# Substitutions in a minibinder against a Dreissena polymorpha death domain-containing protein

Target sequence: MSINTIPTDKEIANISACISEGWELLPVYLNINEQMDVDGSRVYKIFHILRSWKRQKNETMKLLLKSLVEAENTIVVDWELVRKILGYGKEVLLL

Starting binder, 76 residues: SEEEDERELSMLENHVRNAKLALRSAIRSRARSRRSQRRKEARVAAIEQVTAALERRLRAQRRRNRRNARRYGYSN

Predicted complex (target, then binder):
């Protein structure tokens, strides 16, 4: 899986499962205009937000992960699970 | 432009709404666990800071939009 490509919907769904408390702030850190009026589970709502980000920004996985790192004081992300899914973690953003 | 001003205003309004939703959730979560209390209190404080910053930007944008509407005759 490449950090420098636009994430697929499957990759977005997998990353959505890694995000928990503070997920409502995702549009702030992703700099998108998104209302929180979609019905469903927390994971489904996060998926909807990330899919909207993909459509609006068309940016790489690297930029998504950078935004999640920027948010780590407010949005809880399971970086151990991210590493399992992607084969790399946030440490590659330092290079 | 009037379109850019309205898009920015709409985005800031939604960002403030989202931040307040996160804050309410964080406050509820904070009440449940003594062992992680310090971490949860730190997260509430961080969200309060983000919320305050967004509210300042929203007020500034509202002032700008009112000023521009007066000077250039935009309909609101």
């Amino acid at each position: 899986m490449s950090i420098n490509t636009i994430p697929t919907d499957k990759e977005i769904a997998n990353i959505s499962a890694c995000i928990s408390e503070g997920w409502e702030l995702l549009p702030v850190y992703l700099n998108i205009n998104e209302q929180m009026d979609v019905d469903g589970s927390r994971v489904y709502k996060i998926f909807h937000i990330l899919r909207s980000w993909k459509r609006q920004k068309n940016e790489t996985m690297k930029l998504l992960l950078k935004s999640l790192v920027e948010a780590e004081n407010t949005i809880v992300v399971d970086w151990e699970l991210v590493r399992k899914i992607l084969g790399y973690g946030k440490e590659v953003l330092l290079l | 432009s009037e379109e850019e001003d309205e898009r920015e205003l709409s985005m800031l309004e939604n960002h403030v709404r989202n931040a307040k939703l996160a804050l309410r959730s964080a406050i509820r979560s904070r009440a449940r666990s003594r062992r992680s209390q310090r971490r949860k209190e730190a997260r509430v404080a961080a969200i309060e800071q983000v919320t305050a910053a967004l509210e300042r930007r929203l007020r500034a944008q509202r002032r700008r939009n009112r000023r521009n509407a007066r000077r250039y005759g935009y309909s609101n």

The site on this death domain-containing protein combines a helical stretch (Glu24, Leu25, Pro27, Val28, Tyr29) with loop residues, including Glu21, Asn31 to Met36, Asn73, Thr74 and Val76. The binder's first helix lies against the helical stretch and the loop that follows it. Its second helix reaches the target's Leu25, Val28 and the loop around Thr74.

All structures and outcomes here are predictions from a structural model, plausible but not verified by experiment. Each candidate is built on and compared with the template, meaning the best design so far.

## Methionine in place of Leu21

This substitution is predicted to be tolerated, with no real change. On the binder's first helix, Leu21 rests against the target's Glu24 and Met36, while methionine touches only Glu24. The Met36 contact therefore seems dispensable here. The starting design remains the template.

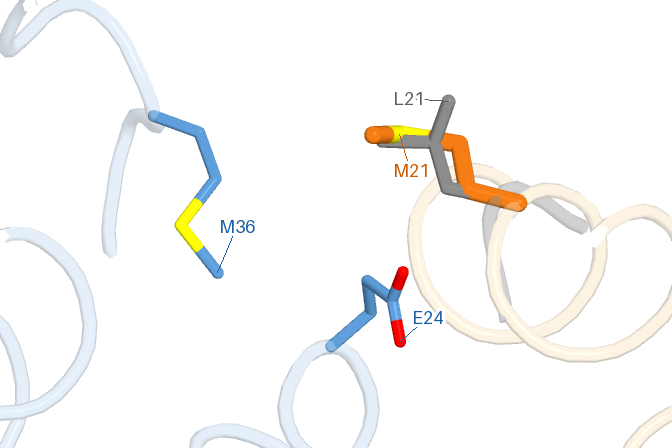
Methionine in place of Leu21 beside target Glu24 and Met36, with the old side chain gray, the new one orange and the target's residues blue. Each close-up shows one of several predicted models, with close polar atoms joined by dashes; a bond that most other predictions lack is treated as absent in the text.

## Serine in place of Asn14, histidine in place of Ala22

Together these are predicted to be damaging. In the template, Asn14 hydrogen-bonds to the target's Asn33, and Ala22 sits against its Glu24 and Leu25. The candidate has no reliable docked arrangement. Serine may be too short or histidine too bulky, but the effects cannot be separated, and neither is kept.

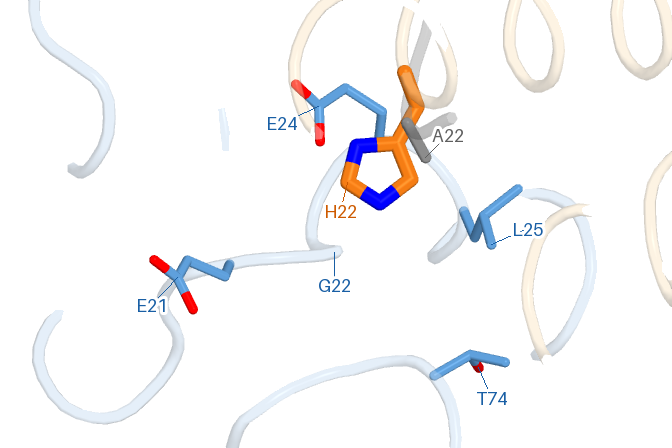
Histidine in place of Ala22, with target Glu21, Gly22, Glu24, Leu25 and Thr74.

## Phenylalanine in place of Asn18, methionine in place of Leu21

The pair is predicted to be advantageous. Asn18, on the first helix, hydrogen-bonds to the backbone of the target's Glu34 and touches Met36. Phenylalanine gives up that bond but spreads its ring across the target's Pro27, Glu34, Gln35 and Met36. Met21 again touches only Glu24.

Since methionine alone makes little difference, the gain probably comes from the ring covering the nonpolar parts of these residues. This candidate becomes the template, with both substitutions.

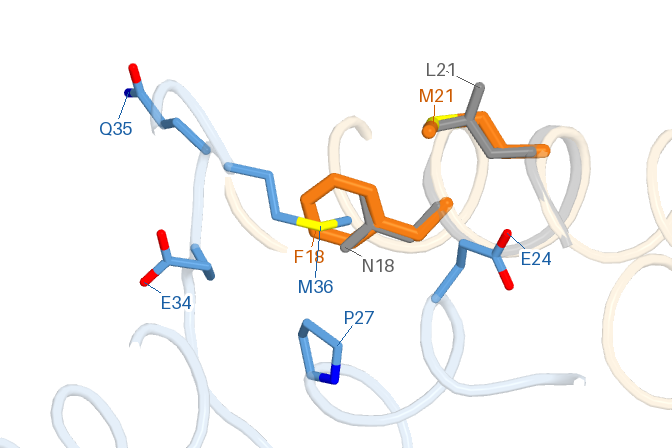
Phenylalanine in place of Asn18 and methionine in place of Leu21, with target Glu24, Pro27, Glu34, Gln35 and Met36.

## Isoleucine in place of Ala19, leucine in place of Met21

This combination is predicted to be severely damaging. The binder's Ala19 only grazes the target's Leu25 and Met21 leans on Glu24, but with both replaced the model cannot place the binder with confidence. Leucine has already served at position 21, so crowding by the branched isoleucine is the likelier cause, though it is not tested alone. The template stands.

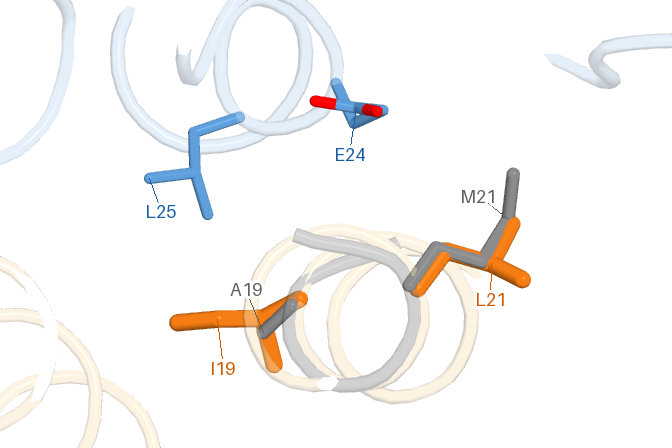
Isoleucine in place of Ala19 and leucine in place of Met21, with target Glu24 and Leu25.

## Tyrosine in place of Phe18

Tyrosine is predicted to be tolerated, about level with the template. It keeps the target's Pro27 and Glu34, touches Glu24, and trades packing against Gln35 and Met36 for a hydrogen bond to the Met36 backbone. The shared aromatic ring appears to matter more than the added hydroxyl. Phe18 stays.

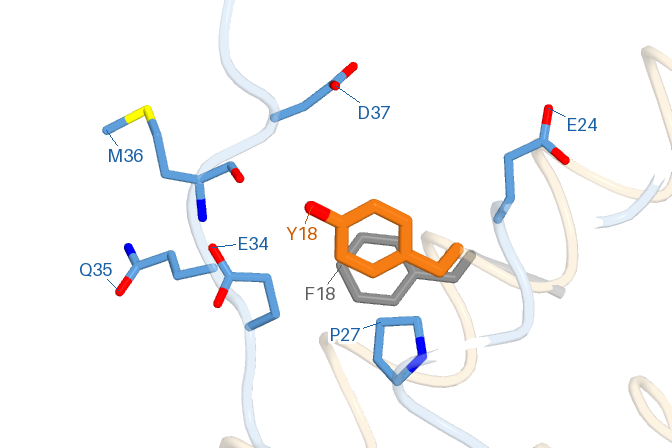
Tyrosine in place of Phe18, with target Glu24, Pro27, Glu34, Gln35, Met36 and Asp37.

## Arginine in place of Met11, asparagine in place of Phe18

The predicted effect of these two is damaging. Arg11 preserves methionine's packing against the target's Ile32 and Asn33 and adds a hydrogen bond to Asn31. Asn18 recovers its bond to the Glu34 backbone but loses Pro27 and Gln35. Removing the ring plausibly outweighs the extra hydrogen bonds, although arginine's own effect is unknown. Both are dropped.

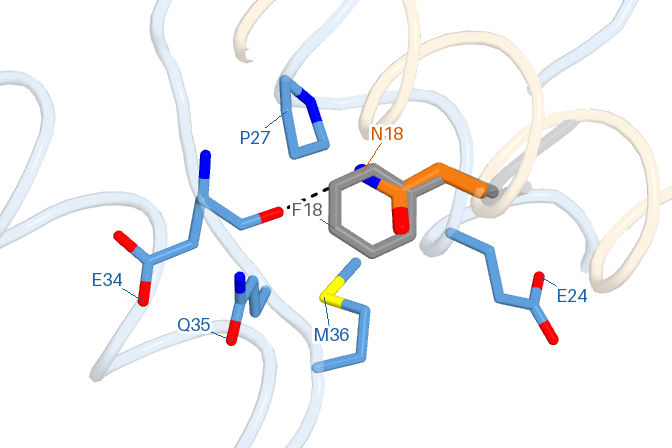
Asparagine in place of Phe18, with target Glu24, Pro27, Glu34, Gln35 and Met36.

## Lysine in place of Arg7

The exchange is predicted to be tolerated and essentially neutral. Both side chains are long and positively charged, and from this spot early in the first helix each merely brushes the target's Asn33. The template keeps Arg7.

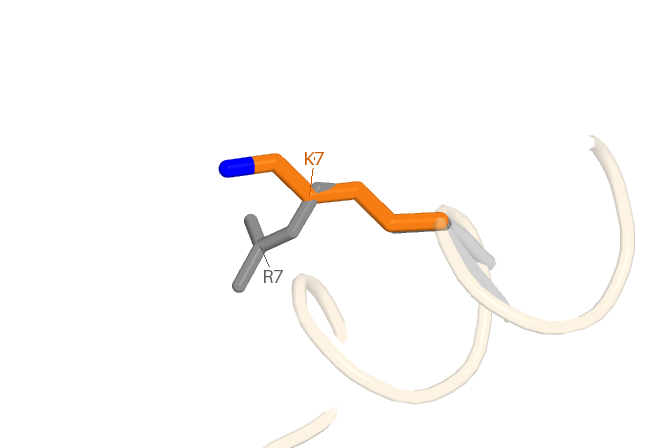
Lysine in place of Arg7, with no target residue near enough to be drawn.

## Tyrosine in place of Ala19

Here the substitution is predicted to be severely damaging. Alanine has only a faint contact with the target's Leu25, yet tyrosine leaves the binder without a dependable pose. As with isoleucine, a larger side chain may prevent the first helix from settling against the target. A residue with few contacts need not have room to grow, and Ala19 is retained.

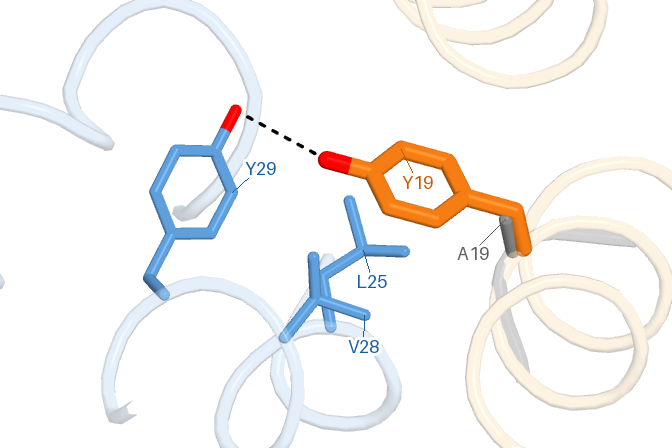
Tyrosine in place of Ala19, with target Leu25, Val28 and Tyr29.

## Leucine in place of Asn14

Leucine is predicted to be damaging. It lies against the target's Gln35 but cannot make asparagine's hydrogen bond to Asn33. The binder's Ser10 also loses its bond to Asn33, which suggests that the two polar contacts work together. The template is unchanged.

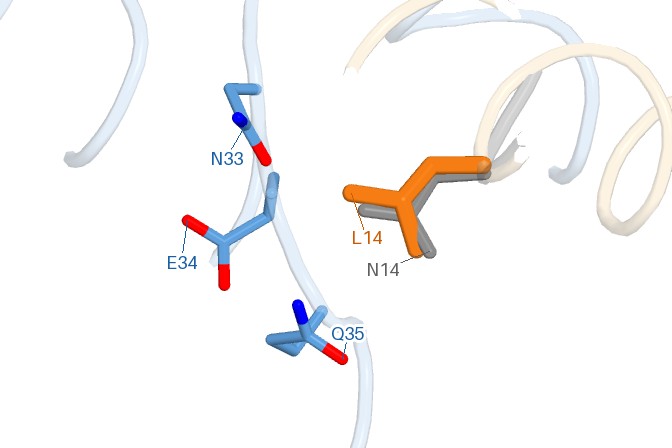
Leucine in place of Asn14, with target Asn33, Glu34 and Gln35.

## Aspartate in place of Phe18

A strongly damaging effect is predicted. The ring's contacts with the target's Pro27 and Glu34 to Met36 give way to an uncertain placement of the binder. Aspartate offers little nonpolar surface and would bring negative charge near the target's Glu24 and Glu34, both likely drawbacks. It is not adopted.

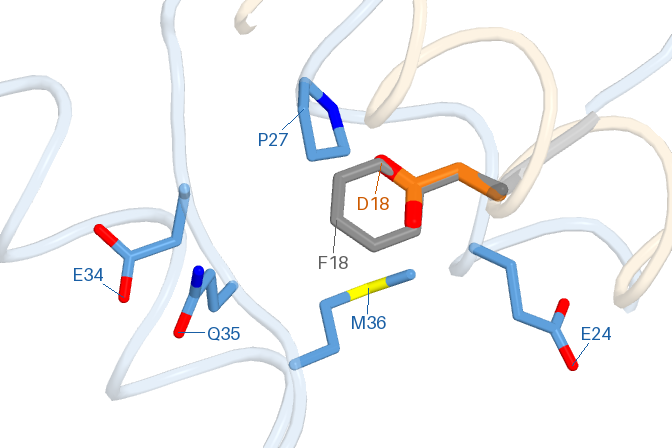
Aspartate in place of Phe18, with target Glu24, Pro27, Glu34, Gln35 and Met36.

## Isoleucine in place of Leu54

This substitution is predicted to be damaging. Leu54, on the second helix, meets the target's Val28, whereas the isoleucine candidate has no well-defined docking. The two residues are equal in size, so branching closer to the backbone may spoil the fit or suit the helix less well. Leu54 stays.

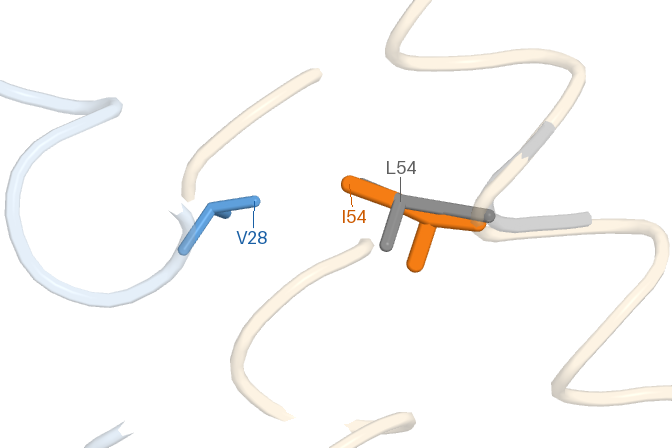
Isoleucine in place of Leu54, with target Val28.

## Leucine in place of both Ser10 and Asn14

The double substitution is predicted to be damaging. Both original side chains hydrogen-bond to the target's Asn33, which leucine side chains cannot do, and no convincing complex emerges. Leu14 is unfavorable by itself, so the share due to Leu10 is unclear. Neither is carried forward.

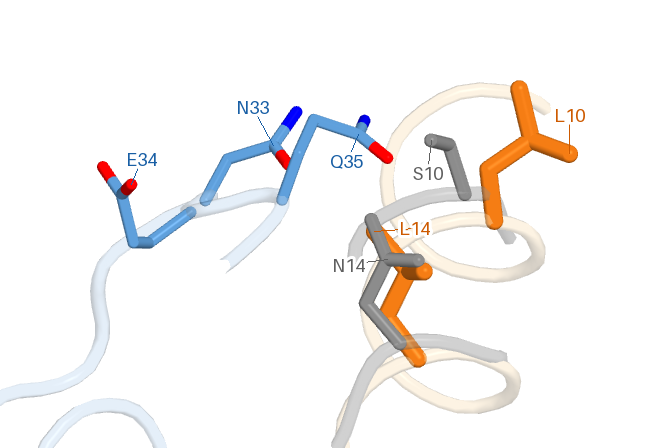
Leucine in place of Ser10 and Asn14, with target Asn33, Glu34 and Gln35.

## Phenylalanine in place of Leu54

Phenylalanine at this position is predicted to be damaging. Leucine's contact with the target's Val28 is replaced by an unresolved pose. With both an isomer and a larger ring faring worse, the position seems to need leucine's particular shape as well as its nonpolar character. The template keeps it.

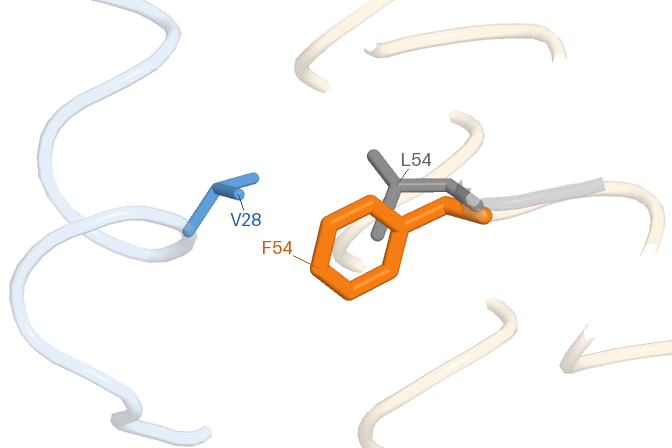
Phenylalanine in place of Leu54, with target Val28.

## Aspartate in place of Asn68

This change is predicted to be strongly advantageous. Position 68 lies late in the second helix, and neither residue makes a stable contact with the target. Elsewhere, the binder's Arg43 gains a hydrogen bond to the backbone of the target's Thr74 and stops touching its Glu21.

The contacts do not explain how so distant a change acts. One possibility is that the negative charge steadies this arginine-rich part of the binder. The candidate becomes the template.

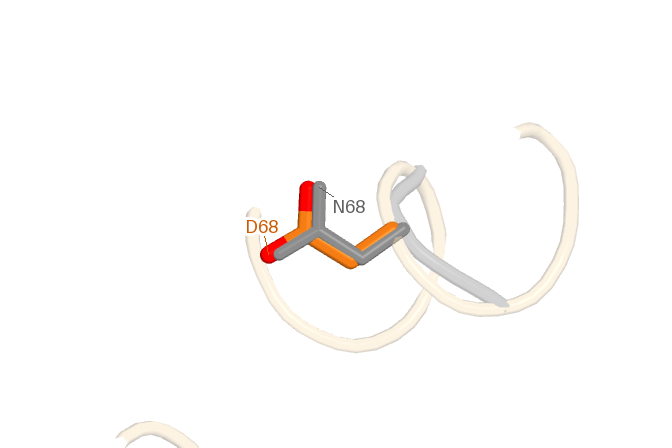
Aspartate in place of Asn68, with no target residue near enough to be drawn.

## Aspartate in place of Asn14

The prediction for this candidate is severely damaging. Asp14 only skims the target's Glu34 and Gln35, and the hydrogen bonds to Asn33 from binder positions 10 and 14 both disappear. Aspartate has asparagine's shape but no side-chain hydrogen-bond donor, and Glu34 may repel its charge. Asn14 is retained.

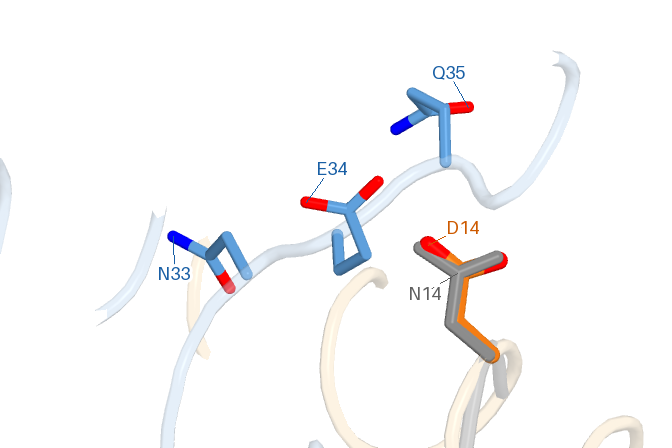
Aspartate in place of Asn14, with target Asn33, Glu34 and Gln35.

## Serine in place of Phe18

Serine is predicted to be highly damaging. Where phenylalanine covers the target's Pro27 and the adjoining loop, serine has only glancing contacts with Glu24, Pro27, Glu34 and Met36. Since it is uncharged, lost packing alone seems enough to weaken predicted binding. The template stands.

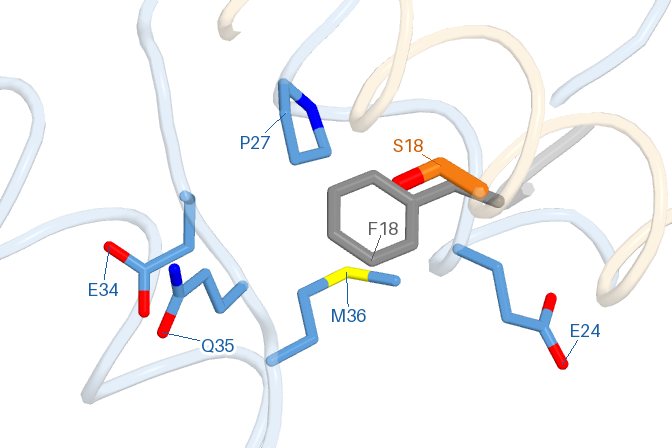
Serine in place of Phe18, with target Glu24, Pro27, Glu34, Gln35 and Met36.

## The resulting design

The best design overall carries phenylalanine in place of Asn18, methionine in place of Leu21 and aspartate in place of Asn68. It is predicted to be strongly advantageous relative to the start, and its interface is modelled with confidence.

Final sequence: SEEEDERELSMLENHVRFAKMALRSAIRSRARSRRSQRRKEARVAAIEQVTAALERRLRAQRRRNRRDARRYGYSN

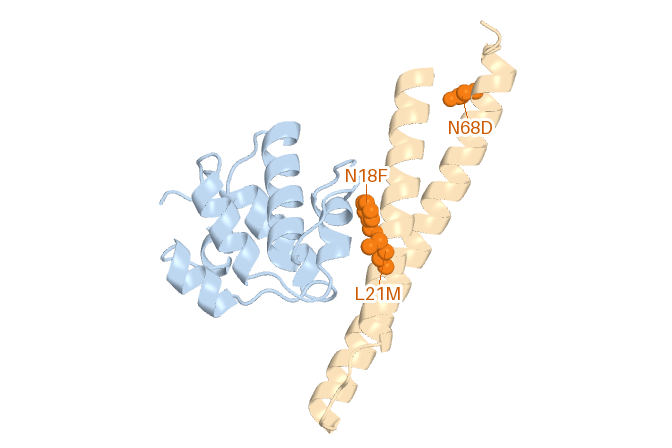
The whole final complex, with the target pale blue, the binder pale orange and the side chains that differ from the start as orange spheres.

## What this target wants from a binder

The predictions favor an aromatic ring at binder position 18, phenylalanine or tyrosine, over the target's Pro27 and the loop around Glu34. They favor the neutral polar pair Ser10 and Asn14 facing the target's Asn33, a small alanine at position 19, and leucine at position 54 against the target's Val28. Aspartate is preferred to asparagine at position 68, apparently for an indirect reason. Position 21 accepts leucine or methionine, and position 7 arginine or lysine.

The rest of the modelled interface comes from residues never varied alone. Met11 lies against the target's Ile32 and Asn33, and His15 bonds to the backbone of its Pro27 and Ile32. Ala22 and Ile47 meet the target's Leu25, while Arg43 and Ala46 engage its Thr74 and Asn73, respectively.

The predictions argue against bulk at binder position 19, small polar residues at 18, aspartate at 14 or 18 near the target's glutamates, isoleucine or phenylalanine at 54, and nonpolar replacements that remove the hydrogen bonds to the target's Asn33.